# Fitting an antibody Fv to a Dabb family protein

The site on this Dabb family protein from Eubacteriales mixes two kinds of chemistry. Its helices offer nonpolar side chains, while nearby loops and strands present amides and charges. An antibody Fv must cover the first while accommodating the second.

Target sequence: MIRHIVAWAHQKGFSAEENQHNAQKVKETLEALKGQIEGVVELEVLIDPLDTSDKSVMLISLFASQAALAAYQVHPAHLEAAGFVKSVMEERICLDFDLG

Starting Fv: VH: DVQLQESGPSLVKPSQTLSLTCSVTGDSVTRGDYSWIRKFPGNRLEYMGYVNRLGGAVYNPSLKSRISITRDTSKNQYYLDLNSVTTEDTATYYCANDDKLYWGQGTLVTVSA VL: DIVLTQSPATLSVTPGNSVSLSCRASQSIVRGLHWYQQKSHESPRLLIKAASERASGIPSRFSGSGSGTDFTLSINSVETEDFGMYFCQQDFSAISTFGGGTKLEIK

Folding the sequences together gives this model.
């Protein structure tokens, strides 16, 4: 199984209220992909960081295989969701681990 | 520092396949999406597609039947193949990294009989 | 496809004056709009990302504004090295599109 973690900062230029609204929409949009894309075992988006967090939004997901993660990355539903995410988020980091 | 460098032929005949290489130094092609972009005579830019961190590609629908973007992670290179070219494919071809901060110098490819 | 319309096509300015360049999207792209400069015989150079954030190393005389469909690149006190082509680009869709460009030239 593959652990796929992505984290972002909010883009500059949004108010705190806009950041909260945008984060909620990122969460809803990405979590909906679990029901649309085969091979997604877990997918959760965390949007309420503590003050000690370097990033503000995190996707934590689990895929059945590397092939499932690869199919997810090019799936039309994921590509559409990524458009909104890119429009409100920045400083993306990605961690991928093979859990065996 | 990330550097990208295009290489390949400067002249291709109609109906042939245009094949270009982008060599990447200072970063890994497995660490982001890597793109091909072309600039036509008259300053029109077209985003052709990209290869992702896992080697999957996403293509401009206008090119989907003719385009292939692949990579070789051991050489840290990625490639453009554009089949069945016509004179309308004459352009300067650029490779660029994920956030478009780093571009290659560009290579002019002329399609002519 | 998301169409980006840049205006004007050509903008003539005396160095030291300020200018504004427009980019209009055919649908809302929120802040998914980026600005590039391209001088003759050079690769494009990223100036502004996400509508308003200057890229590293870009002088403070460049600024961006806008959201949704209407975006502006402003150059305060144009310098001689600023002449060239300026392009907007959206990455809201999986396959980006570019505007047609604005040529900034000496008056």
């Amino acid at each position: 199984m593959i652990r796929h973690i992505v984290a972002w900062a909010h883009q500059k230029g949004f108010s705190a209220e806009e950041n909260q609204h945008n984060a909620q929409k990122v969460k809803e949009t990405l979590e909906a992909l679990k029901g649309q894309i085969e091979g997604v075992v877990e997918l959760e988006v965390l949007i309420d960081p503590l003050d000690t967090s370097d990033k503000s939004v995190m996707l934590i997901s689990l895929f059945a295989s590397q092939a499932a993660l690869a199919a997810y990355q090019v799936h039309p539903a994921h590509l559409e969701a990524a458009g909104f995410v890119k429009s409100v988020m920045e400083e993306r980091i990605c961690l991928d681990f093979d859990l065996g | 520092d990330v550097q990208l460098q295009e290489s390949g032929p400067s002249l291709v005949k109609p109906s042939q396949t245009l094949s270009l290489t982008c060599s990447v130094t200072g970063d890994s092609v497995t660490r982001g999406d890597y793109s091909w972009i072309r600039k036509f005579p008259g300053n029109r830019l077209e985003y052709m597609g990209y290869v992702n961190r896992l080697g999957g590609a996403v293509y401009n629908p206008s090119l989907k039947s003719r385009i292939s973007i692949t990579r070789d992670t051991s050489k840290n290179q990625y490639y453009l193949d554009l089949n069945s070219v016509t004179t309308e494919d004459t352009a300067t071809y650029y490779c660029a990294n994920d956030d478009k901060l780093y571009w290659g110098q560009g290579t002019l490819v002329t399609v002519s009989a | 496809d998301i169409v980006l319309t840049q205006s004007p096509a050509t903008l003539s300015v005396t160095p030291g004056n300020s200018v504004s360049l427009s980019c209009r999207a055919s649908q809302s792209i929120v802040r998914g709009l980026h600005w590039y400069q391209q001088k003759s015989h050079e690769s494009p150079r990223l100036l502004i990302k996400a509508a308003s954030e200057r890229a590293s190393g870009i002088p403070s005389r460049f600024s961006g504004s806008g959201s949704g469909t209407d975006f502006t690149l402003s150059i305060n006190s144009v310098e001689t090295e600023d002449f060239g082509m300026y392009f907007c680009q959206q990455d809201f869709s999986a396959i980006s599109t570019f505007g047609g460009g604005t040529k900034l030239e000496i008056k």

All structures and binding changes here are computed, not measured. Numbering is sequential along each chain, rather than following an antibody scheme. Each mutant is built on and compared with the incumbent, the best design so far.

## Light E53->G

Light E53, in CDR-L2, lies near the like charge of target E90. Under E53->G, predicted affinity holds steady, and the incumbent stays. Glycine makes no lasting contact, and removing the charge alone appears to gain little.

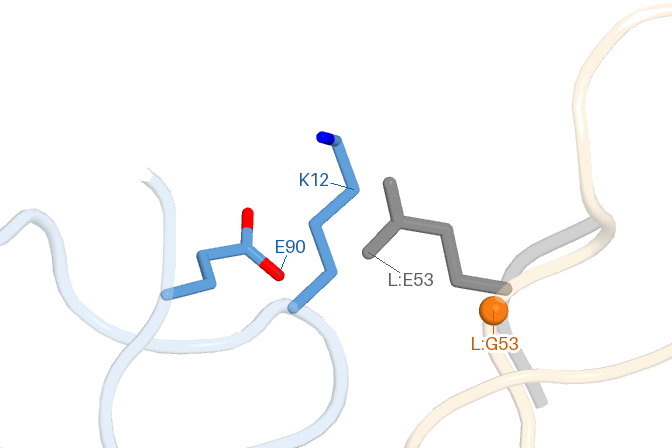
Light E53->G beside target K12 and E90, with the old side chain gray, the new one orange and target residues blue. Dashes in these pictures mark polar contacts in a single prediction; the text goes by what most predictions agree on, which may be fewer bonds.

## Light D91->G

Light D91, in CDR-L3, rests against target K86 and forms a backbone hydrogen bond to it. Engineered into the incumbent, D91->G preserves modelled binding but is not adopted. The packing goes and the hydrogen bond survives, suggesting that the side chain contributes little.

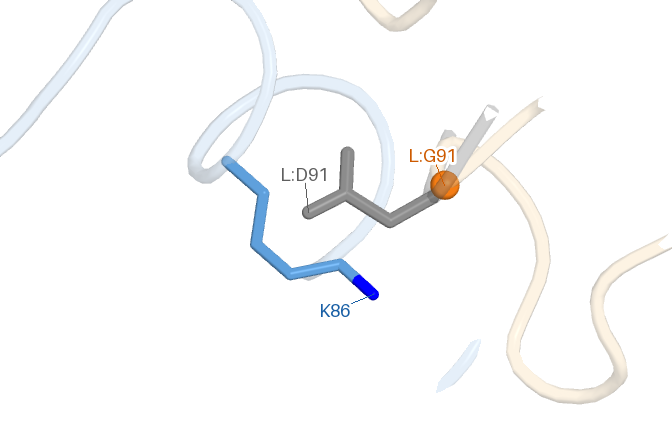
Light D91->G with target K86.

## Light I29->F

Light I29, in CDR-L1, only grazes target S87. On evaluation, I29->F badly hurts predicted binding and is discarded. No reliable pose emerges, so contacts cannot explain the loss, though the larger ring may disturb the loop.

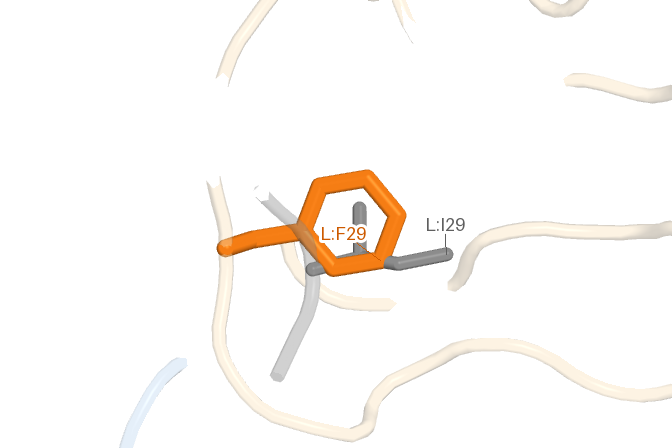
Light I29->F, with no target residue near enough to draw.

## Heavy V58->W

Heavy V58, in CDR-H2, lies against target L79. If V58->W is introduced, the computed verdict is severe impairment, and valine stays. The complex has no dependable pose; an indole may simply be too large here.

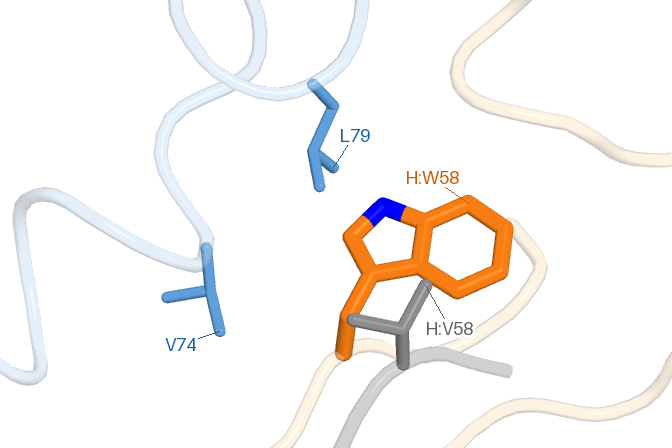
Heavy V58->W with target V74 and L79.

## Light V30->Y

Light V30, in CDR-L1, sits on target S87. Should the binder carry V30->Y, its expected affinity falls, so the edit is dropped. Tyrosine packs against target F84 and hydrogen-bonds to target K25, but these gains may not repay displacing valine's compact fit.

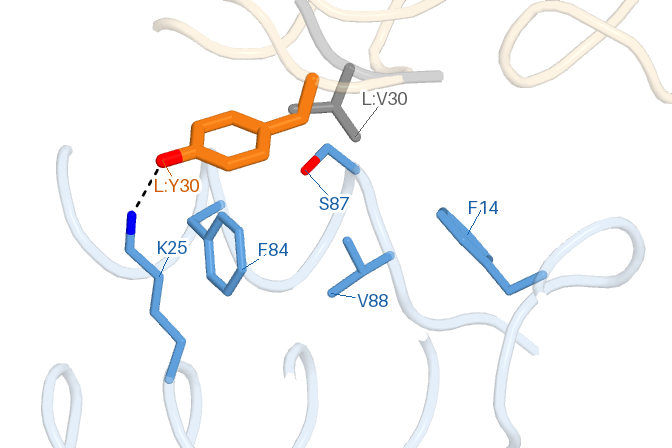
Light V30->Y with target F14, K25, F84, S87 and V88.

## Light A50->N

Light A50, in CDR-L2, brushes target Q11. Under A50->N, predicted affinity goes up, and this mutant becomes the incumbent. Asparagine now packs against Q11, and a polar group plausibly suits that glutamine better than a methyl does.

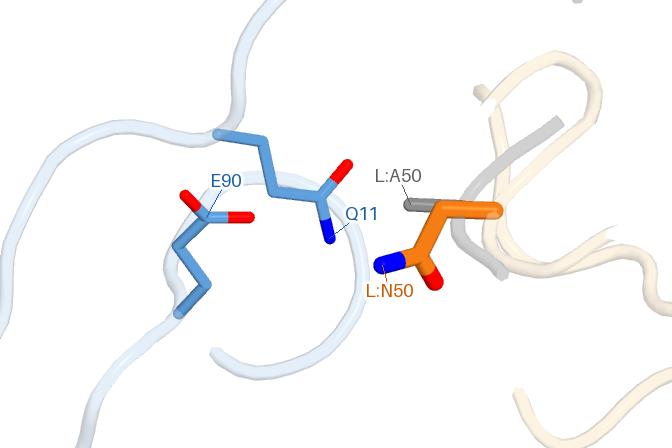
Light A50->N with target Q11 and E90.

## Light N50->S

Light N50 leans on target Q11. Placed in the incumbent, N50->S preserves modelled binding, and asparagine is retained. Serine hardly reaches Q11, so polarity may matter more than close packing at this position.

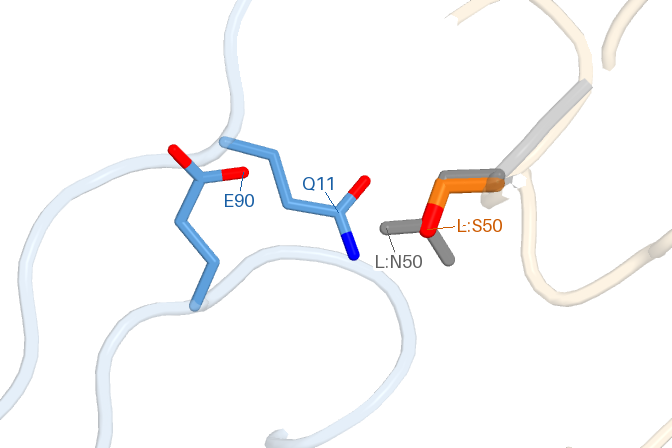
Light N50->S with target Q11 and E90.

## Light V30->H + light A94->W

Light V30 now contacts target F84 and S87, while light A94, in CDR-L3, meets target L79. Evaluated together, the edits greatly hurt predicted binding, and neither is kept. Both larger residues retain the same partners. Crowding is plausible, but cannot be assigned to either edit.

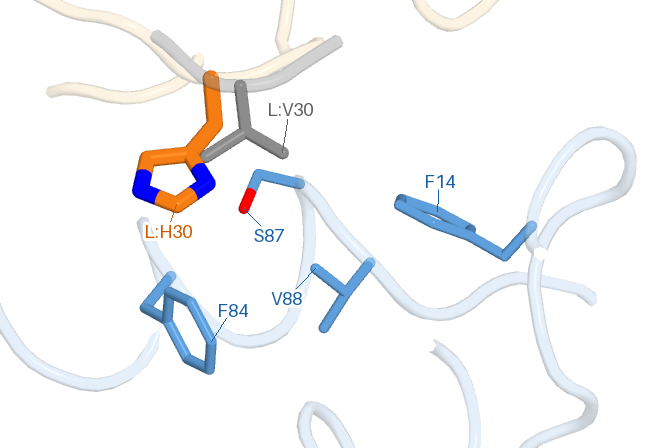
Light V30->H with target F14, F84, S87 and V88.

## Heavy Y50->T + light F92->Y

Heavy Y50, in CDR-H2, skims target L79; light F92, in CDR-L3, covers target G83, F84 and S87. If both edits are introduced, the computed verdict is impairment, and the incumbent stands. Threonine has no stable target contact, while tyrosine keeps phenylalanine's partners. The lost heavy-chain ring may be responsible, but this pair cannot establish that.

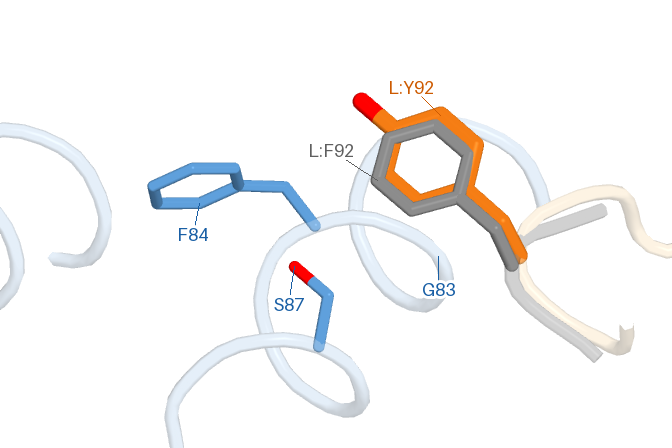
Light F92->Y with target G83, F84 and S87.

## Light I29->R

Light I29 has only a marginal contact with target S87. Should the binder carry I29->R, its expected affinity falls, and isoleucine remains. Arginine touches S87 just as lightly, and the loss comes despite a new salt bridge between light D91 and target K86. Given the phenylalanine result, isoleucine may serve mainly to support its own loop.

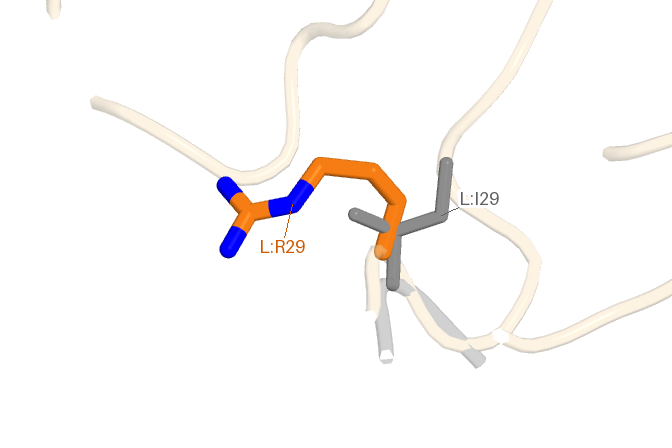
Light I29->R, with no target residue within drawing range.

## Heavy N52->H

Heavy N52, in CDR-H2, lightly touches target Q73 and V74. Under N52->H, predicted affinity drops sharply, and the mutant is set aside. Histidine presses more closely on both residues, perhaps wedging a ring into a gap too narrow for it.

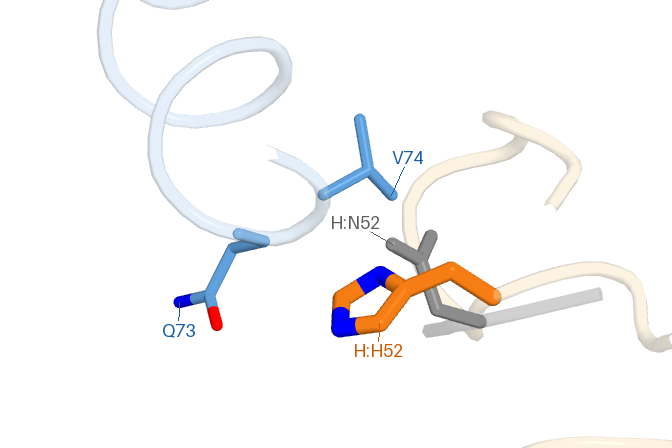
Heavy N52->H with target Q73 and V74.

## Heavy N52->T

The same asparagine, at the edge of target Q73 and V74, is next exchanged for threonine. Built into the incumbent, N52->T preserves modelled binding without displacing it. The contacts remain faint, consistent with a position that accepts small polar residues.

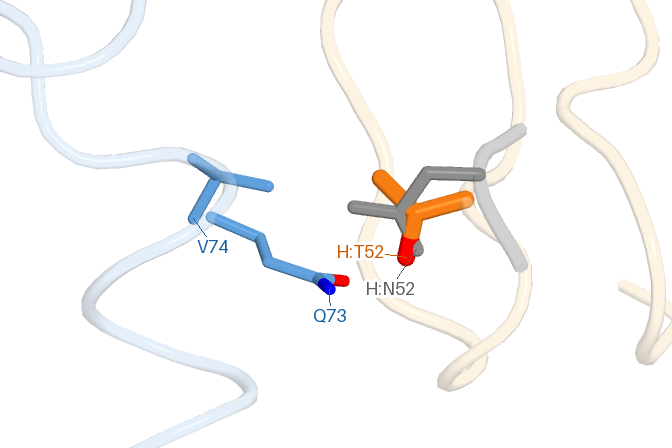
Heavy N52->T with target Q73 and V74.

## Light R31->L

Light R31, in CDR-L1, lies against target F14. On evaluation, R31->L severely hurts predicted binding, so arginine is kept. Leucine still packs on F14, which suggests that nonpolar contact cannot replace arginine's reach, charge or hydrogen-bond donors.

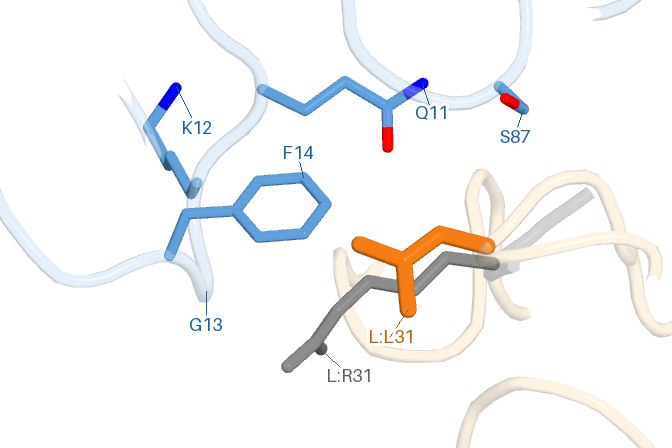
Light R31->L with target Q11, K12, G13, F14 and S87.

## Light E53->Q + light F92->Y

Light E53 faces the like-charged target E90, and light F92 spans target G83, F84 and S87. If both edits are introduced, the computed verdict is improvement, and the pair enters the incumbent. Glutamine hydrogen-bonds to E90, while tyrosine retains the ring's contacts. Turning repulsion into a bond could explain a gain that glycine did not deliver, but neither edit is tested alone.

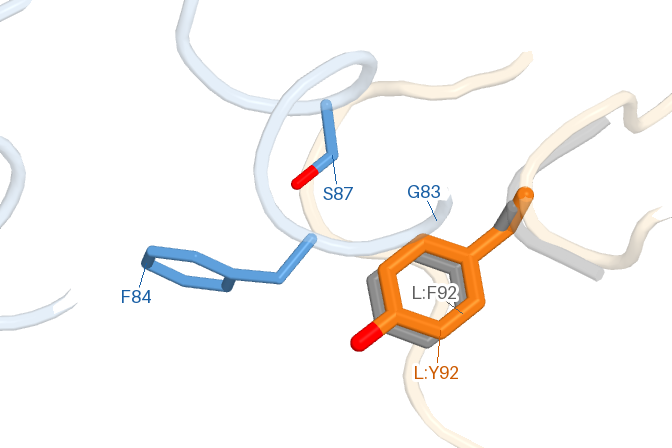
Light F92->Y over target G83, F84 and S87.

## Light Y92->D

Light Y92 rests on target G83, F84 and S87. Should the binder carry Y92->D, its expected affinity falls steeply, and tyrosine stays. No trustworthy pose is found. A short carboxylate probably cannot stand in for a ring on this uncharged helical face.

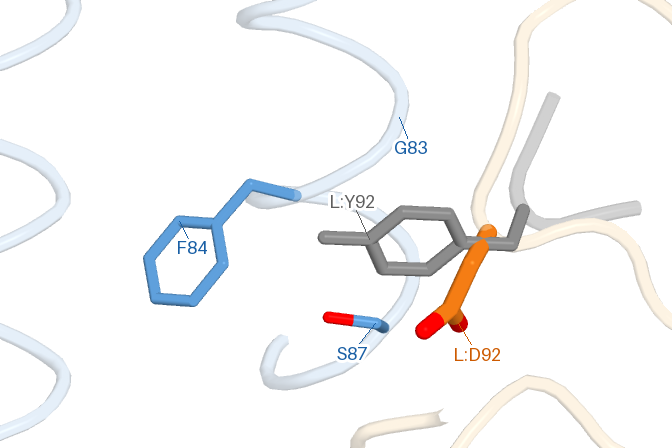
Light Y92->D with target G83, F84 and S87.

## Light S93->E + light A94->W

In CDR-L3, light S93 grazes target K86 and light A94 contacts target L79. Under the two edits, predicted affinity goes far down, and both are discarded. Glutamate finds no steady partner, while tryptophan remains against L79. A94->W has now appeared in two large losses, making its bulk a suspect, though it is never isolated.

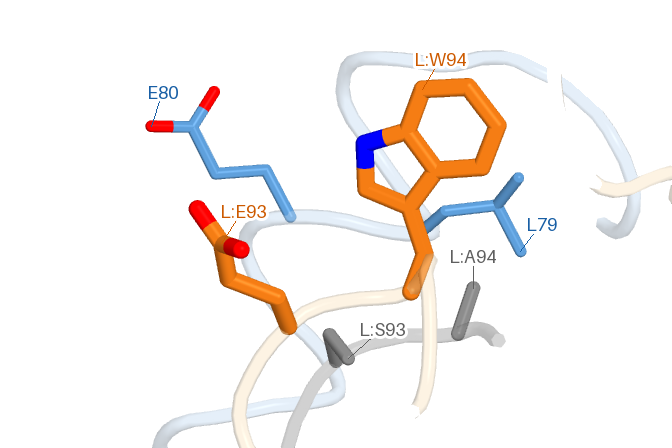
Light S93->E + light A94->W with target L79 and E80.

## Heavy R53->Y

Heavy R53, in CDR-H2, sits near another positive charge, target R92. Engineered into the incumbent, R53->Y tightens modelled binding and is carried forward. Tyrosine packs against target Q73 and C94 and hydrogen-bonds to target D96. The gain likely combines relief of repulsion with a ring and hydroxyl that both find partners.

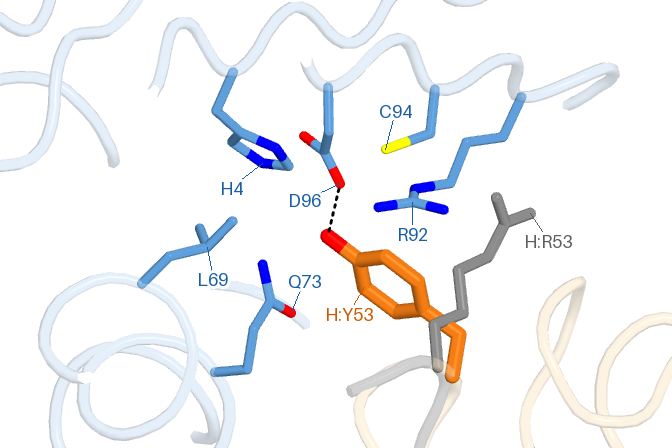
Heavy R53->Y with target H4, L69, Q73, R92, C94 and D96.

## Light S93->Y

Light S93 just reaches target K86. When evaluated, S93->Y hurts predicted binding and is not retained. Tyrosine makes no persistent target contact, and light V30 loses its packing on target F84, hinting that the added bulk shifts the neighbouring loop.

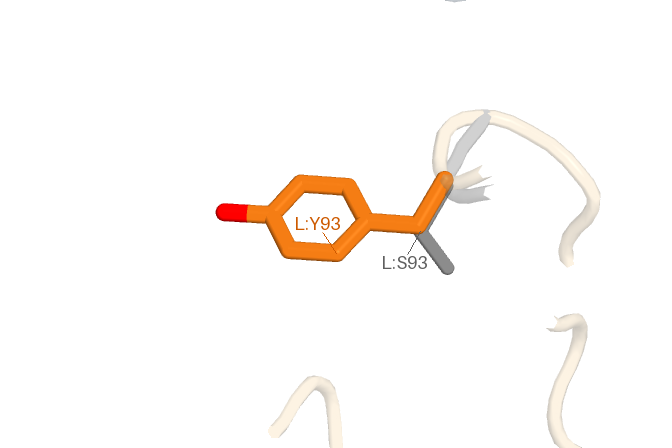
Light S93->Y, with no target residue close enough to show.

## The final design

The best design carries heavy R53->Y + light A50->N + light E53->Q + light F92->Y. It has a confidently modelled interface and is predicted to bind far better than the starting Fv.

Final sequence: VH: DVQLQESGPSLVKPSQTLSLTCSVTGDSVTRGDYSWIRKFPGNRLEYMGYVNYLGGAVYNPSLKSRISITRDTSKNQYYLDLNSVTTEDTATYYCANDDKLYWGQGTLVTVSA VL: DIVLTQSPATLSVTPGNSVSLSCRASQSIVRGLHWYQQKSHESPRLLIKNASQRASGIPSRFSGSGSGTDFTLSINSVETEDFGMYFCQQDYSAISTFGGGTKLEIK

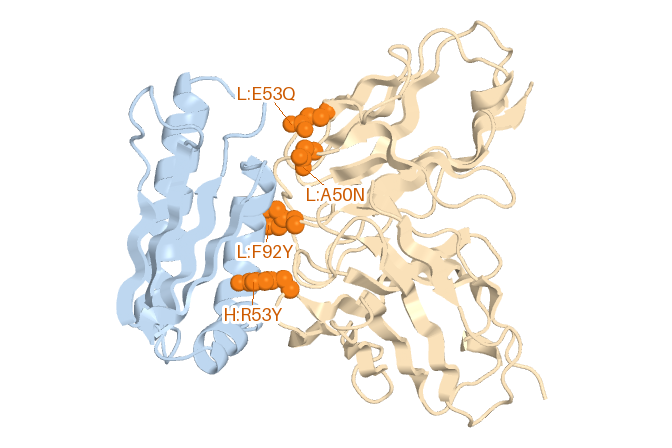
The whole final complex, with the target pale blue, the binder pale orange and side chains that differ from the start as orange spheres.

## What this target wants

On the helices, the predictions favor compact nonpolar residues and one aromatic ring. Light V30 meets target F84 and S87, light A94 meets target L79, and heavy V58 meets target V74 and L79. The ring, light Y92, covers target G83, F84 and S87. Heavy L54, never varied, lies on target L69 and A70.

Around this core, they favor side chains that can hydrogen-bond. Heavy Y53 pairs with target D96, light Q53 with target E90, and light N50 with target Q11, though serine does about as well there. Light R31 packs on target F14 and, in the final model, bonds to the backbone of target G13. Light D91 holds target K86 through a backbone hydrogen bond that glycine also supports.

The predictions argue against added bulk at light 29, 30 and 93 and heavy 52 and 58, and probably at light 94. They also disfavor aspartate at light 92 and leucine at light 31. Like charges facing target R92 and E90 appear best replaced by neutral hydrogen-bonding residues. Extra contacts alone are a poor guide, since several mutants gain them and still lose predicted affinity.